Shaping a nanobody interface against an O-methyltransferase

The target is an O-methyltransferase from the Bacteroidota/Chlorobiota group, or possibly one domain of it: MSSSPTQVTEEIYQYLRKNFSSEDEFLRQLKLDAKEAGIPEICISEEQGKFLQFFLKSINAKYVLEIGSLAGYSAITMARALPEGGKLIAVEIFDKNARFIEKMAEKAGLADKIEVINADAKDFLADWKPEFELDFVFVDADKKGYKTYFELTTPHIRKGGVFAADNALGFGHIAEPNPKSEPGNVKAIQEMNQILKNSPLYDSCLVTVGDGMAMGIKL

The starting binder is a nanobody of 120 residues: EVQLVESGGGLVQPGGSLTLSCAASGFTGIIQEMAWYRQAPGKKRELVAGVYRFGYKKYMDSVKGRFTISRDNAKNSVYLQMNSLRAEDTAVYYCAARPPAATDIEDYYWGQGTLVTVSS

Co-folded model of the target and the binder:
């Protein structure tokens, strides 16, 4: 038995990638096509994707909002875990990226489940009046916007639904009082983690999968 | 064959109301967004309002609070309720349907247009 958590070494990551991955040939090719289209190759890791699919199924998630979709890797990963009639709304600020996600969703056979909103997420959330409550919100956009996205999405999350902010380990720097690498982004993530920890509306934890996710269950 | 058919245009006094309707037929795939555009003489065609399949709506600033867009996914139909009409709303109104992955407005499906005239 160990009193300390096991570090995820490169060898352990390769074991996870081989045995517990959400990435198939389609998602691998999506990353290559995104690169060719000039879309940043920033996406969740394969084992994090598998965790998200597992988690969504465990809470019977039907309605999902993603903020910051880029090439749609995480949107497609999560939408594959949704039941018949499930809906994922992906908010993407750049038109080219939004059209790319729509193309990939159609190719994946997920066009009926994924809707891409080409908008600034703050503007979308300010004007959005959905007819359904959200089961899950996943935020992986501009880190300085995390607080705003948290505040604007909270009214739409059902009791027992989940808010999740990606990169909760701050690229490995979350525990640094004065982060040297990406200090603006790491400080914004530190603030978001504290906001979620201290919110009376949520029961929260930090899940150490990928670069971590700060996750809160709406009370 | 894809067809969009508008109706409901006409002559109306300032402060009046009109309802525009558009029915889309012949689609074999998903219609991501249905929208109303307008074009006044000598002006560029501009987005008036749009609605996504899951119900998100957007409006140009000058019509917010006066116009309401709605969509019936079962009928592939879109509606524009226009209230408190003003002279500057005079234009030909076009129904548009955006298919997946369309990057240019020219790749949308378009109706023939319906004229709205706001005049005393």
């Amino acid at each position: 038995m160990s009193s300390s958590p096991t570090q995820v070494t490169e060898e352990i990551y390769q074991y996870l990638r081989k045995n517990f991955s959400s990435e198939d040939e389609f998602l691998r090719q999506l990353k290559l096509d995104a690169k060719e289209a000039g879309i940043p190759e920033i996406c969740i890791s394969e084992e994090q994707g598998k965790f998200l699919q597992f988690f969504l199924k465990s809470i019977n998630a039907k309605y999902v909002l993603e903020i910051g979709s880029l090439a749609g890797y995480s949107a497609i990963t999560m939408a594959r875990a949704l039941p018949e009639g499930g809906k994922l709304i992906a908010v993407e600020i750049f038109d080219k990226n939004a059209r790319f996600i729509e193309k990939m969703a159609e190719k994946a056979g997920l066009a009926d489940k994924i809707e891409v909103i080409n908008a600034d997420a703050k503007d979308f959330l300010a004007d959005w009046k959905p007819e359904f409550e959200l089961d899950f919100v996943f935020v992986d956009a501009d880190k300085k916007g995390y607080k705003t996205y948290f505040e604007l999405t909270t009214p739409h999350i059902r009791k027992g639904g989940v808010f999740a902010a990606d990169n909760a380990l701050g690229f490995g720097h979350i525990a640094e009082p004065n982060p040297k690498s990406e200090p603006g982004n790491v400080k914004a993530i530190q603030e978001m983690n504290q906001i979620l920890k201290n919110s009376p509306l949520y029961d929260s934890c930090l899940v150490t999968v990928g670069d971590g996710m700060a996750m809160g269950i709406k009370l | 064959e894809v067809q969009l058919v508008e109706s409901g245009g006409g002559l109306v006094q300032p402060g009046g109301s009109l309802t525009l309707s558009c029915a889309a037929s012949g689609f074999t795939g998903i219609i991501q967004e249905m929208a109303w555009y307008r074009q006044a003489p000598g002006k560029k065609r501009e987005l008036v309002a749009g609605v996504y399949r899951f119900g998100y709506k957007k409006y140009m600033d000058s019509v917010k609070g006066r116009f309401t867009i709605s969509r019936d996914n079962a009928k592939n139909s879109v509606y524009l309720q226009m209230n408190s009409l003003r002279a500057e709303d005079t234009a030909v109104y076009y129904c548009a349907a955006r298919p997946p992955a369309a990057t240019d407005i020219e790749d949308y499906y378009w109706g023939q247009g319906t004229l709205v005239t706001v005049s005393s």

The site combines a target helix bearing R99, E102, K103 and E106, a loop around A111 to K113, and strands carrying K87, E115 and I117, with F124 and W128 nearby. The nanobody's CDR2 loop meets the strands and loop through Y52, R53, F54 and Y56, while CDR3 faces the helix through R98, P100, A101 and T103. Numbering runs sequentially along each chain and follows no antibody scheme.

All structures and outcomes here are computed predictions, not laboratory measurements. Each design is built from and compared with the best so far, called the working design, which at first is the starting nanobody.

The first design makes R98Q in CDR3 and ranks far lower. Arginine forms a salt bridge with target E102, despite lying near the positive target R99. Glutamine still hydrogen bonds to E102, but it has no charge, and binder Q32 loses its contact with that glutamate. The salt bridge seems to be worth more than relief from the nearby like charge.

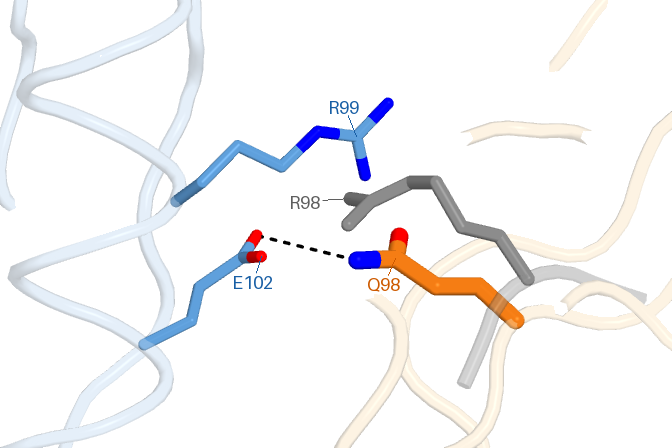
R98Q beside target R99 and E102, with the old side chain in gray, the new one in orange and target residues in blue. In every panel, a dashed line is a polar contact in that particular model; the description keeps to bonds found in a majority of the models.

F54Y, in CDR2, is predicted to be very damaging. Phenylalanine rests against target K87, K113 and E115, and its backbone hydrogen bonds to E115. Tyrosine adds only a hydroxyl, yet the nanobody can no longer be placed with confidence. Lysine and glutamate have nonpolar stems beneath their charged tips, and a hydroxyl may fit poorly among them.

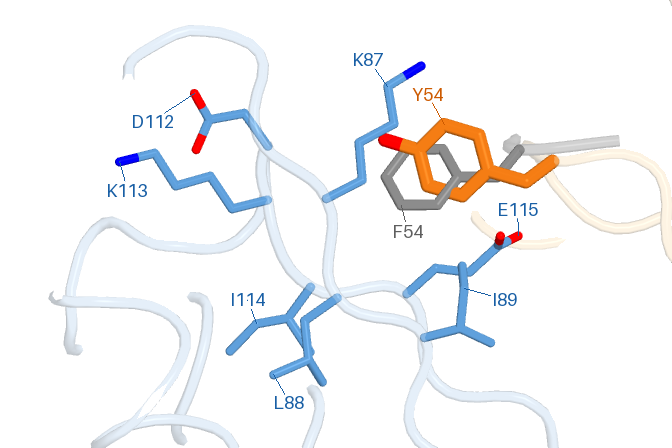
F54Y with target residues including K87, K113 and E115.

At the same position, F54W is predicted to improve binding. Tryptophan keeps the contacts of phenylalanine and also reaches target I89 and I114, while binder R53 gains a salt bridge to target E115. The larger ring system probably helps by covering more hydrophobic surface. This becomes the working design.

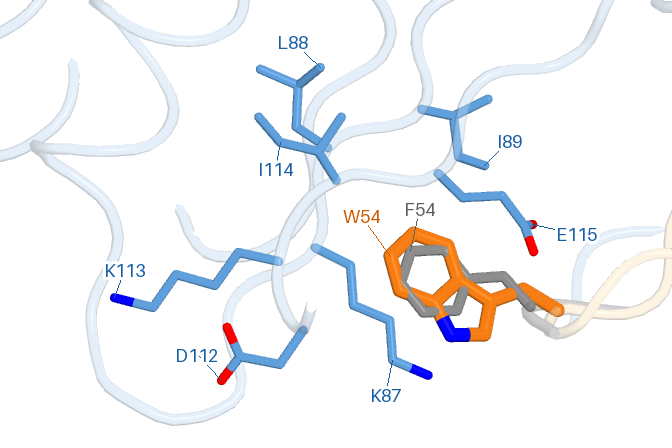
F54W among target K87, I89, K113, I114 and E115.

A101I, in CDR3, ranks lower than the new working design. Alanine sits against target K103 and makes a backbone hydrogen bond to target E102. Isoleucine finds no consistent contact, and binder T103 loses its hold on target R99. A branched side chain may be too bulky to let the loop lie close to the helix.

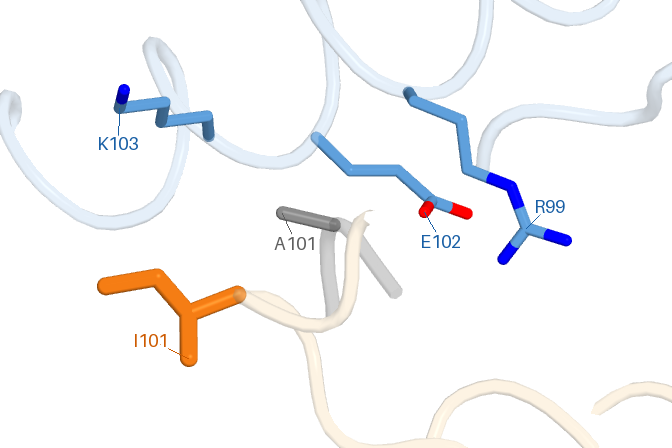
A101I beside target R99, E102 and K103.

W54N is expected to hurt badly. It removes the rings that span target K87, I89 and K113 through E115, and no reliable binding pose emerges. Small, polar asparagine is presumably a poor cover for that surface.

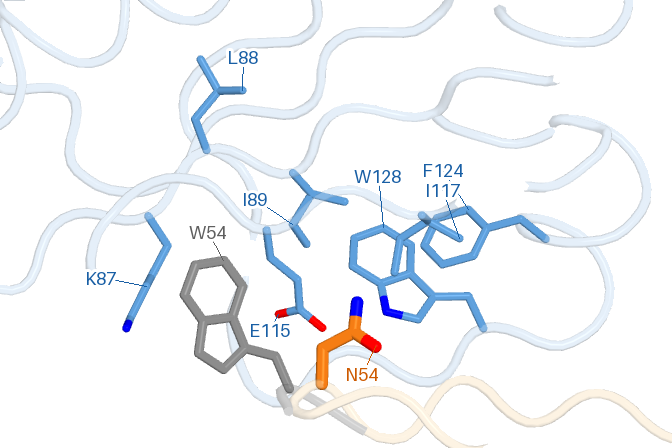
W54N with target residues including K87, I89 and E115.

Combining Y52N, W54E and R98N gives a design that ranks far lower. Binder Y52 normally lies against target E115 and I117, so this design gives up that ring along with the tryptophan and the charge that pairs with target E102. Its placement is uncertain, and the loss cannot be divided among the three substitutions.

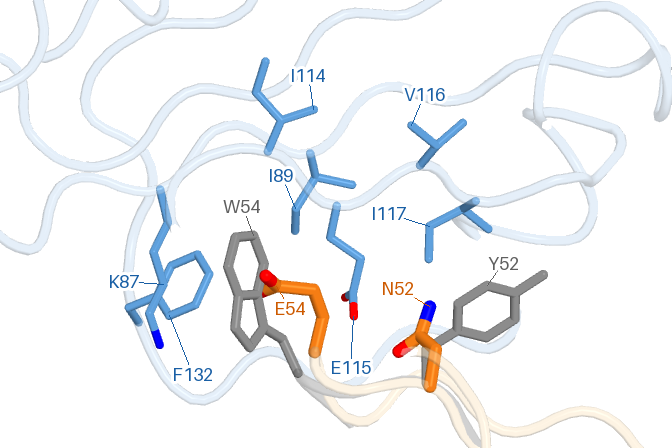
W54E and Y52N laid onto the working design's pose, near target K87, I89, E115 and I117.

Y52K, R53L and K58Q, all in CDR2, are together predicted to impair binding severely. In the working design, R53 hydrogen bonds to the target backbone at A111 and I114, and holds target E115 through both a backbone hydrogen bond and a salt bridge. Binder K58 only grazes target N118. The variant has no dependable pose. Losing the arginine and the Y52 ring is a plausible cause, though neither is isolated here.

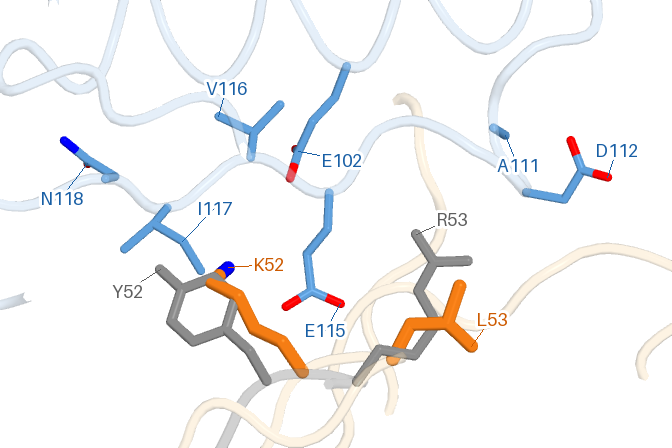
Y52K and R53L with target residues including A111, E115 and I117.

A design carrying W54E, R98G and T103A also ranks far lower. The original residues meet the patch around target I89, pair with target E102 and lean on target R99, respectively. With both binder loops altered and no convincing pose, no single substitution can take the blame.

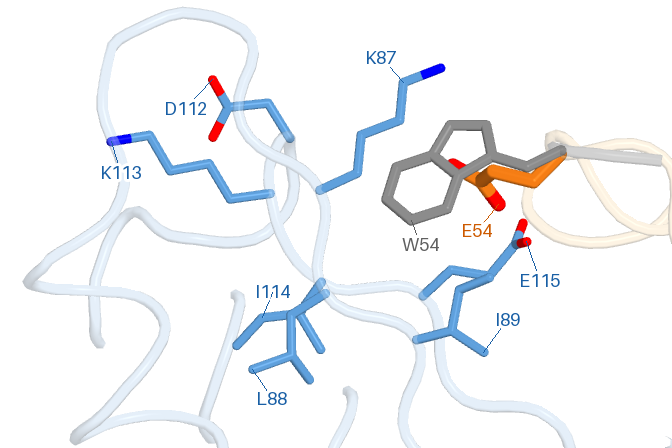
W54E overlaid on the working design's pose, near target K87, I89, K113 and E115.

R53F alone is predicted to be highly damaging. A phenyl ring can neither donate hydrogen bonds to the target backbone at A111 and I114 nor pair with the charge of E115. That may be why the modelled complex becomes uncertain. An aromatic ring suits position 54, but its immediate neighbor appears to need quite different chemistry.

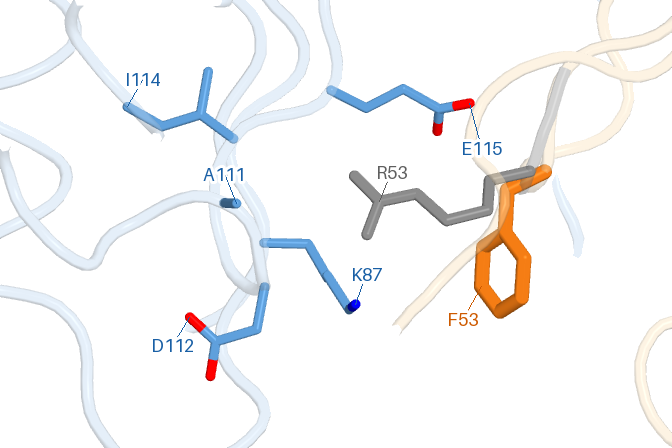
R53F beside target A111, D112, I114 and E115.

On its own, W54E is expected to hurt greatly. Glutamate might look like a partner for target K87 and K113, but no trustworthy pose results. It sacrifices the tryptophan's packing and would bring a negative charge near target E115. Those lysines seem to serve mainly as a surface for a ring to lie on.

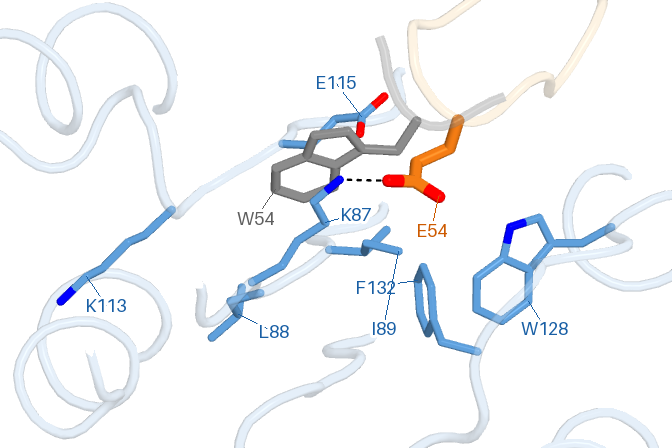
W54E with target residues including K87, I89, K113 and E115.

Y52P, R53F and W54Y together rank far lower. All three positions contact target E115 in the working design, and the variant cannot be placed reliably. R53F and tyrosine at 54 have each fared poorly already, and proline could add strain by restricting the backbone.

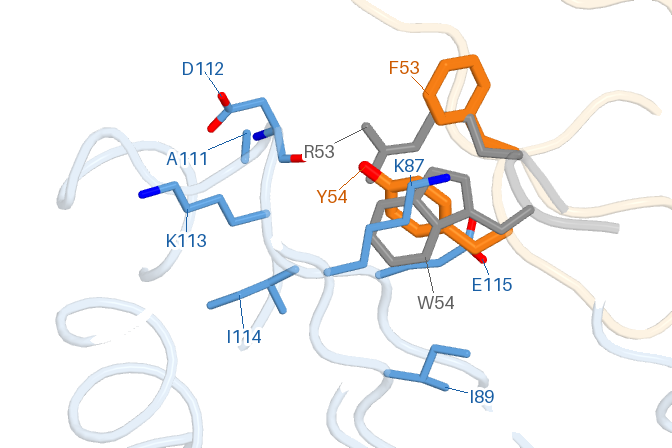
W54Y and R53F laid onto the working design's pose, near target K87, A111, I114 and E115.

The combination of I30M, R53H and Y56R is predicted to impair binding sharply. Binder I30, in CDR1, touches target A111, which R53 also engages, while Y56 nestles against target I117, F124 and W128. Arginine may suit that hydrophobic patch poorly, and histidine lacks the reach of R53. With no clear pose, these effects cannot be separated.

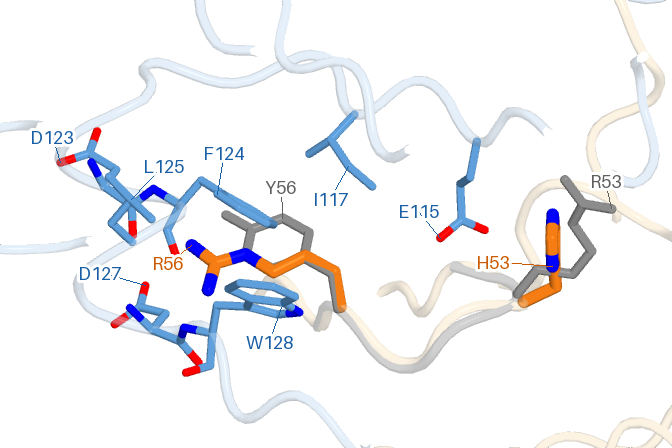
Y56R and R53H overlaid on the working design's pose, near target E115, I117, F124 and W128.

R53Y ranks far below the working design. Unlike phenylalanine, tyrosine can donate a hydrogen bond, but the pose is again uncertain. A neutral hydroxyl apparently cannot replace the charged, branched tip with which arginine engages target A111, I114 and E115.

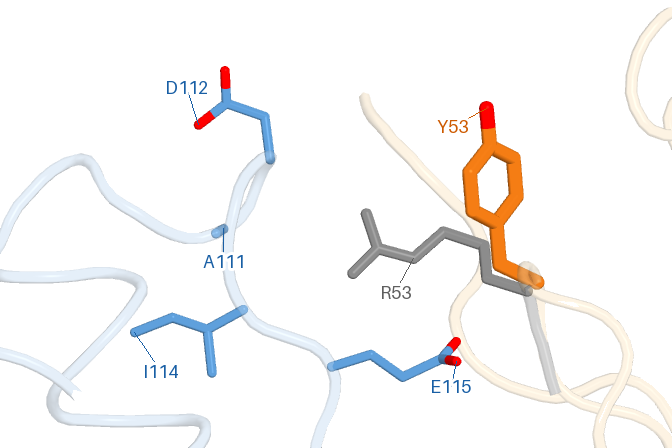
R53Y laid onto the working design's pose, beside target A111, D112, I114 and E115.

Back in CDR3, R98S is predicted to be very damaging. Serine is short and neutral, so it cannot keep the salt bridge to target E102, and the nanobody has no well-defined placement. Like glutamine before it, serine points to the value of a long, positive side chain here.

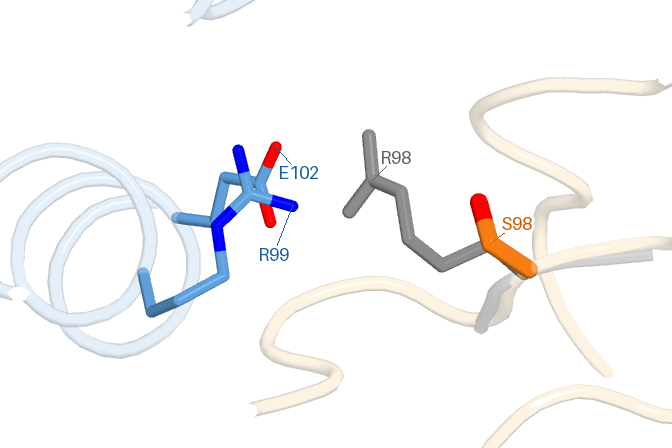
R98S beside target R99 and E102.

Y52S is expected to hurt. Serine makes a hydrogen bond to target E115 but gives up the tyrosine's packing against E115 and I117. The new polar contact evidently does not repay the lost surface.

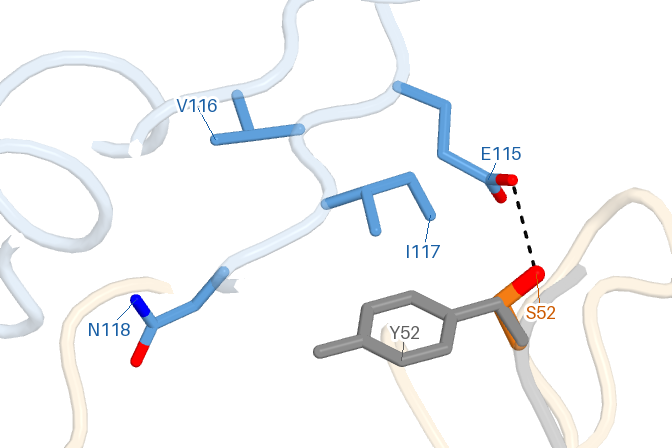
Y52S beside target E115, V116, I117 and N118.

With Y52H, the design ranks far lower. Histidine keeps a ring at the position facing target E115 and I117, though a smaller and more polar one, and yields no credible pose. Both substitutions suggest that tyrosine's packing matters, but the contacts do not explain why histidine fares worse than serine.

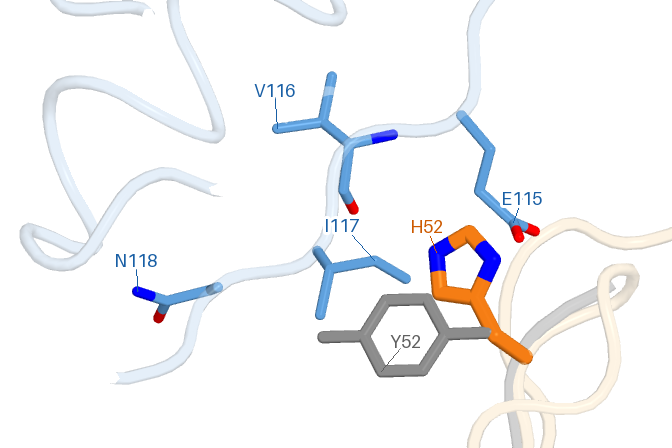
Y52H overlaid on the working design's pose, beside target E115 through N118.

R98L, A101Q and A102E are jointly predicted to impair binding severely. Leucine cannot form the salt bridge to target E102, and glutamine enlarges the small residue beside target K103. Binder A102 only brushes target R99, and any attraction a glutamate might add there fails to rescue the design. The pose is unresolved, as is each substitution's share of the loss.

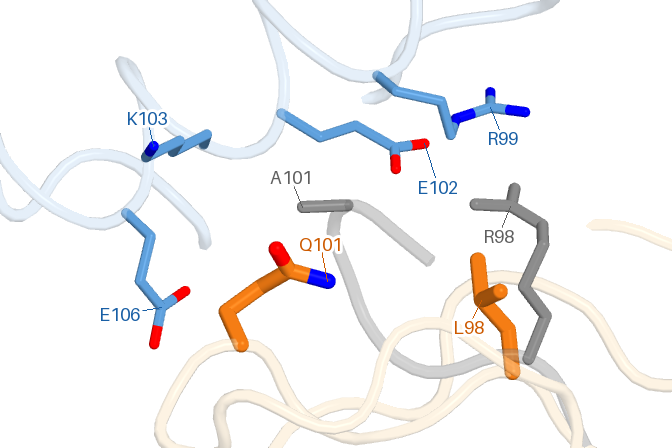
A101Q and R98L laid onto the working design's pose, near target R99, E102, K103 and E106.

W54F, P100Y and T103S together are predicted to be advantageous. Where proline only skims target E102 and E106, Y100 lies against E102, A105, E106 and A111 and hydrogen bonds to the backbone of target I114. Binder S103 keeps the contact with target R99, and F54 returns to its original contacts, giving up target I89 and I114.

Other binder residues adjust. R53 gains a hydrogen bond to the backbone of target D112 but loses the one to I114 and its salt bridge to E115. A101 now presses against target E102, while Q32 no longer does. Y100 is a plausible source of the gain, since it links the helix to the neighboring loop and strand, but no design tests it alone. All three substitutions are carried forward.

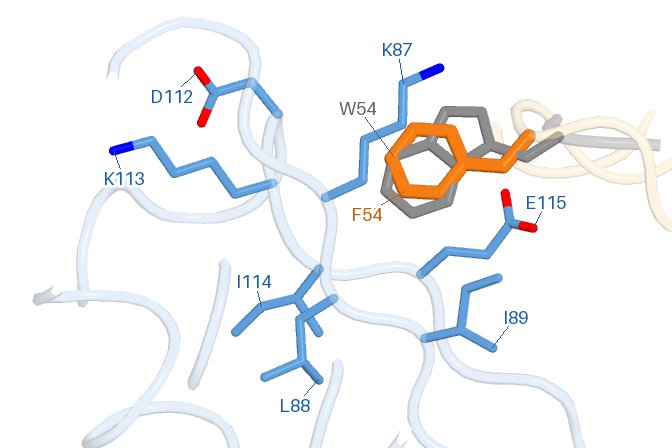
W54F among target K87, I89, K113, I114 and E115.

This design is the best overall. It ranks higher than the start, has a confidently predicted interface and, with position 54 back to phenylalanine, differs from the start only by P100Y and T103S.

Its sequence is: EVQLVESGGGLVQPGGSLTLSCAASGFTGIIQEMAWYRQAPGKKRELVAGVYRFGYKKYMDSVKGRFTISRDNAKNSVYLQMNSLRAEDTAVYYCAARPYAASDIEDYYWGQGTLVTVSS

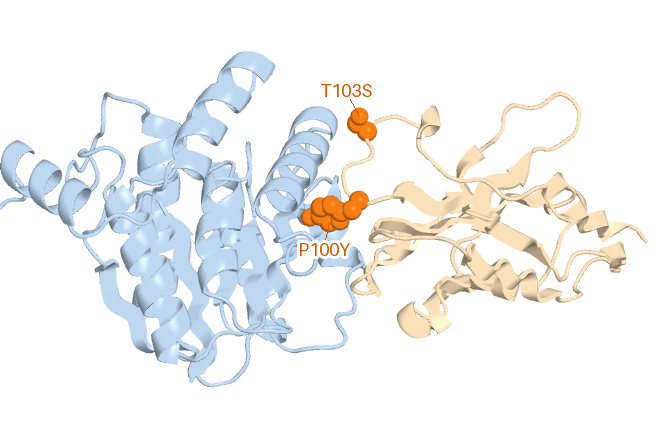
The whole final complex, with the target in pale blue, the binder in pale orange and the side chains changed by P100Y and T103S as orange spheres.

Against this target, the predictions favor aromatic packing alongside well-placed arginines. In the binder's CDR2, that means tyrosine at 52 against target E115 and I117, arginine at 53 to bond with the target backbone around A111, and phenylalanine or tryptophan at 54, with tryptophan ahead in the direct comparison. Binder Y56 covers target I117, F124 and W128, though its importance is not tested separately.

In CDR3, they favor arginine at 98 to pair with target E102, and a small residue, alanine, at 101. Tyrosine at 100 and serine at 103 are supported as part of a combination. The predictions argue against neutral replacements for R98, aromatic rings at 53, serine or histidine at 52, and isoleucine at 101. They also disfavor tyrosine, asparagine and glutamate at 54, where a largely nonpolar ring is preferred even though the surrounding target residues are mostly charged.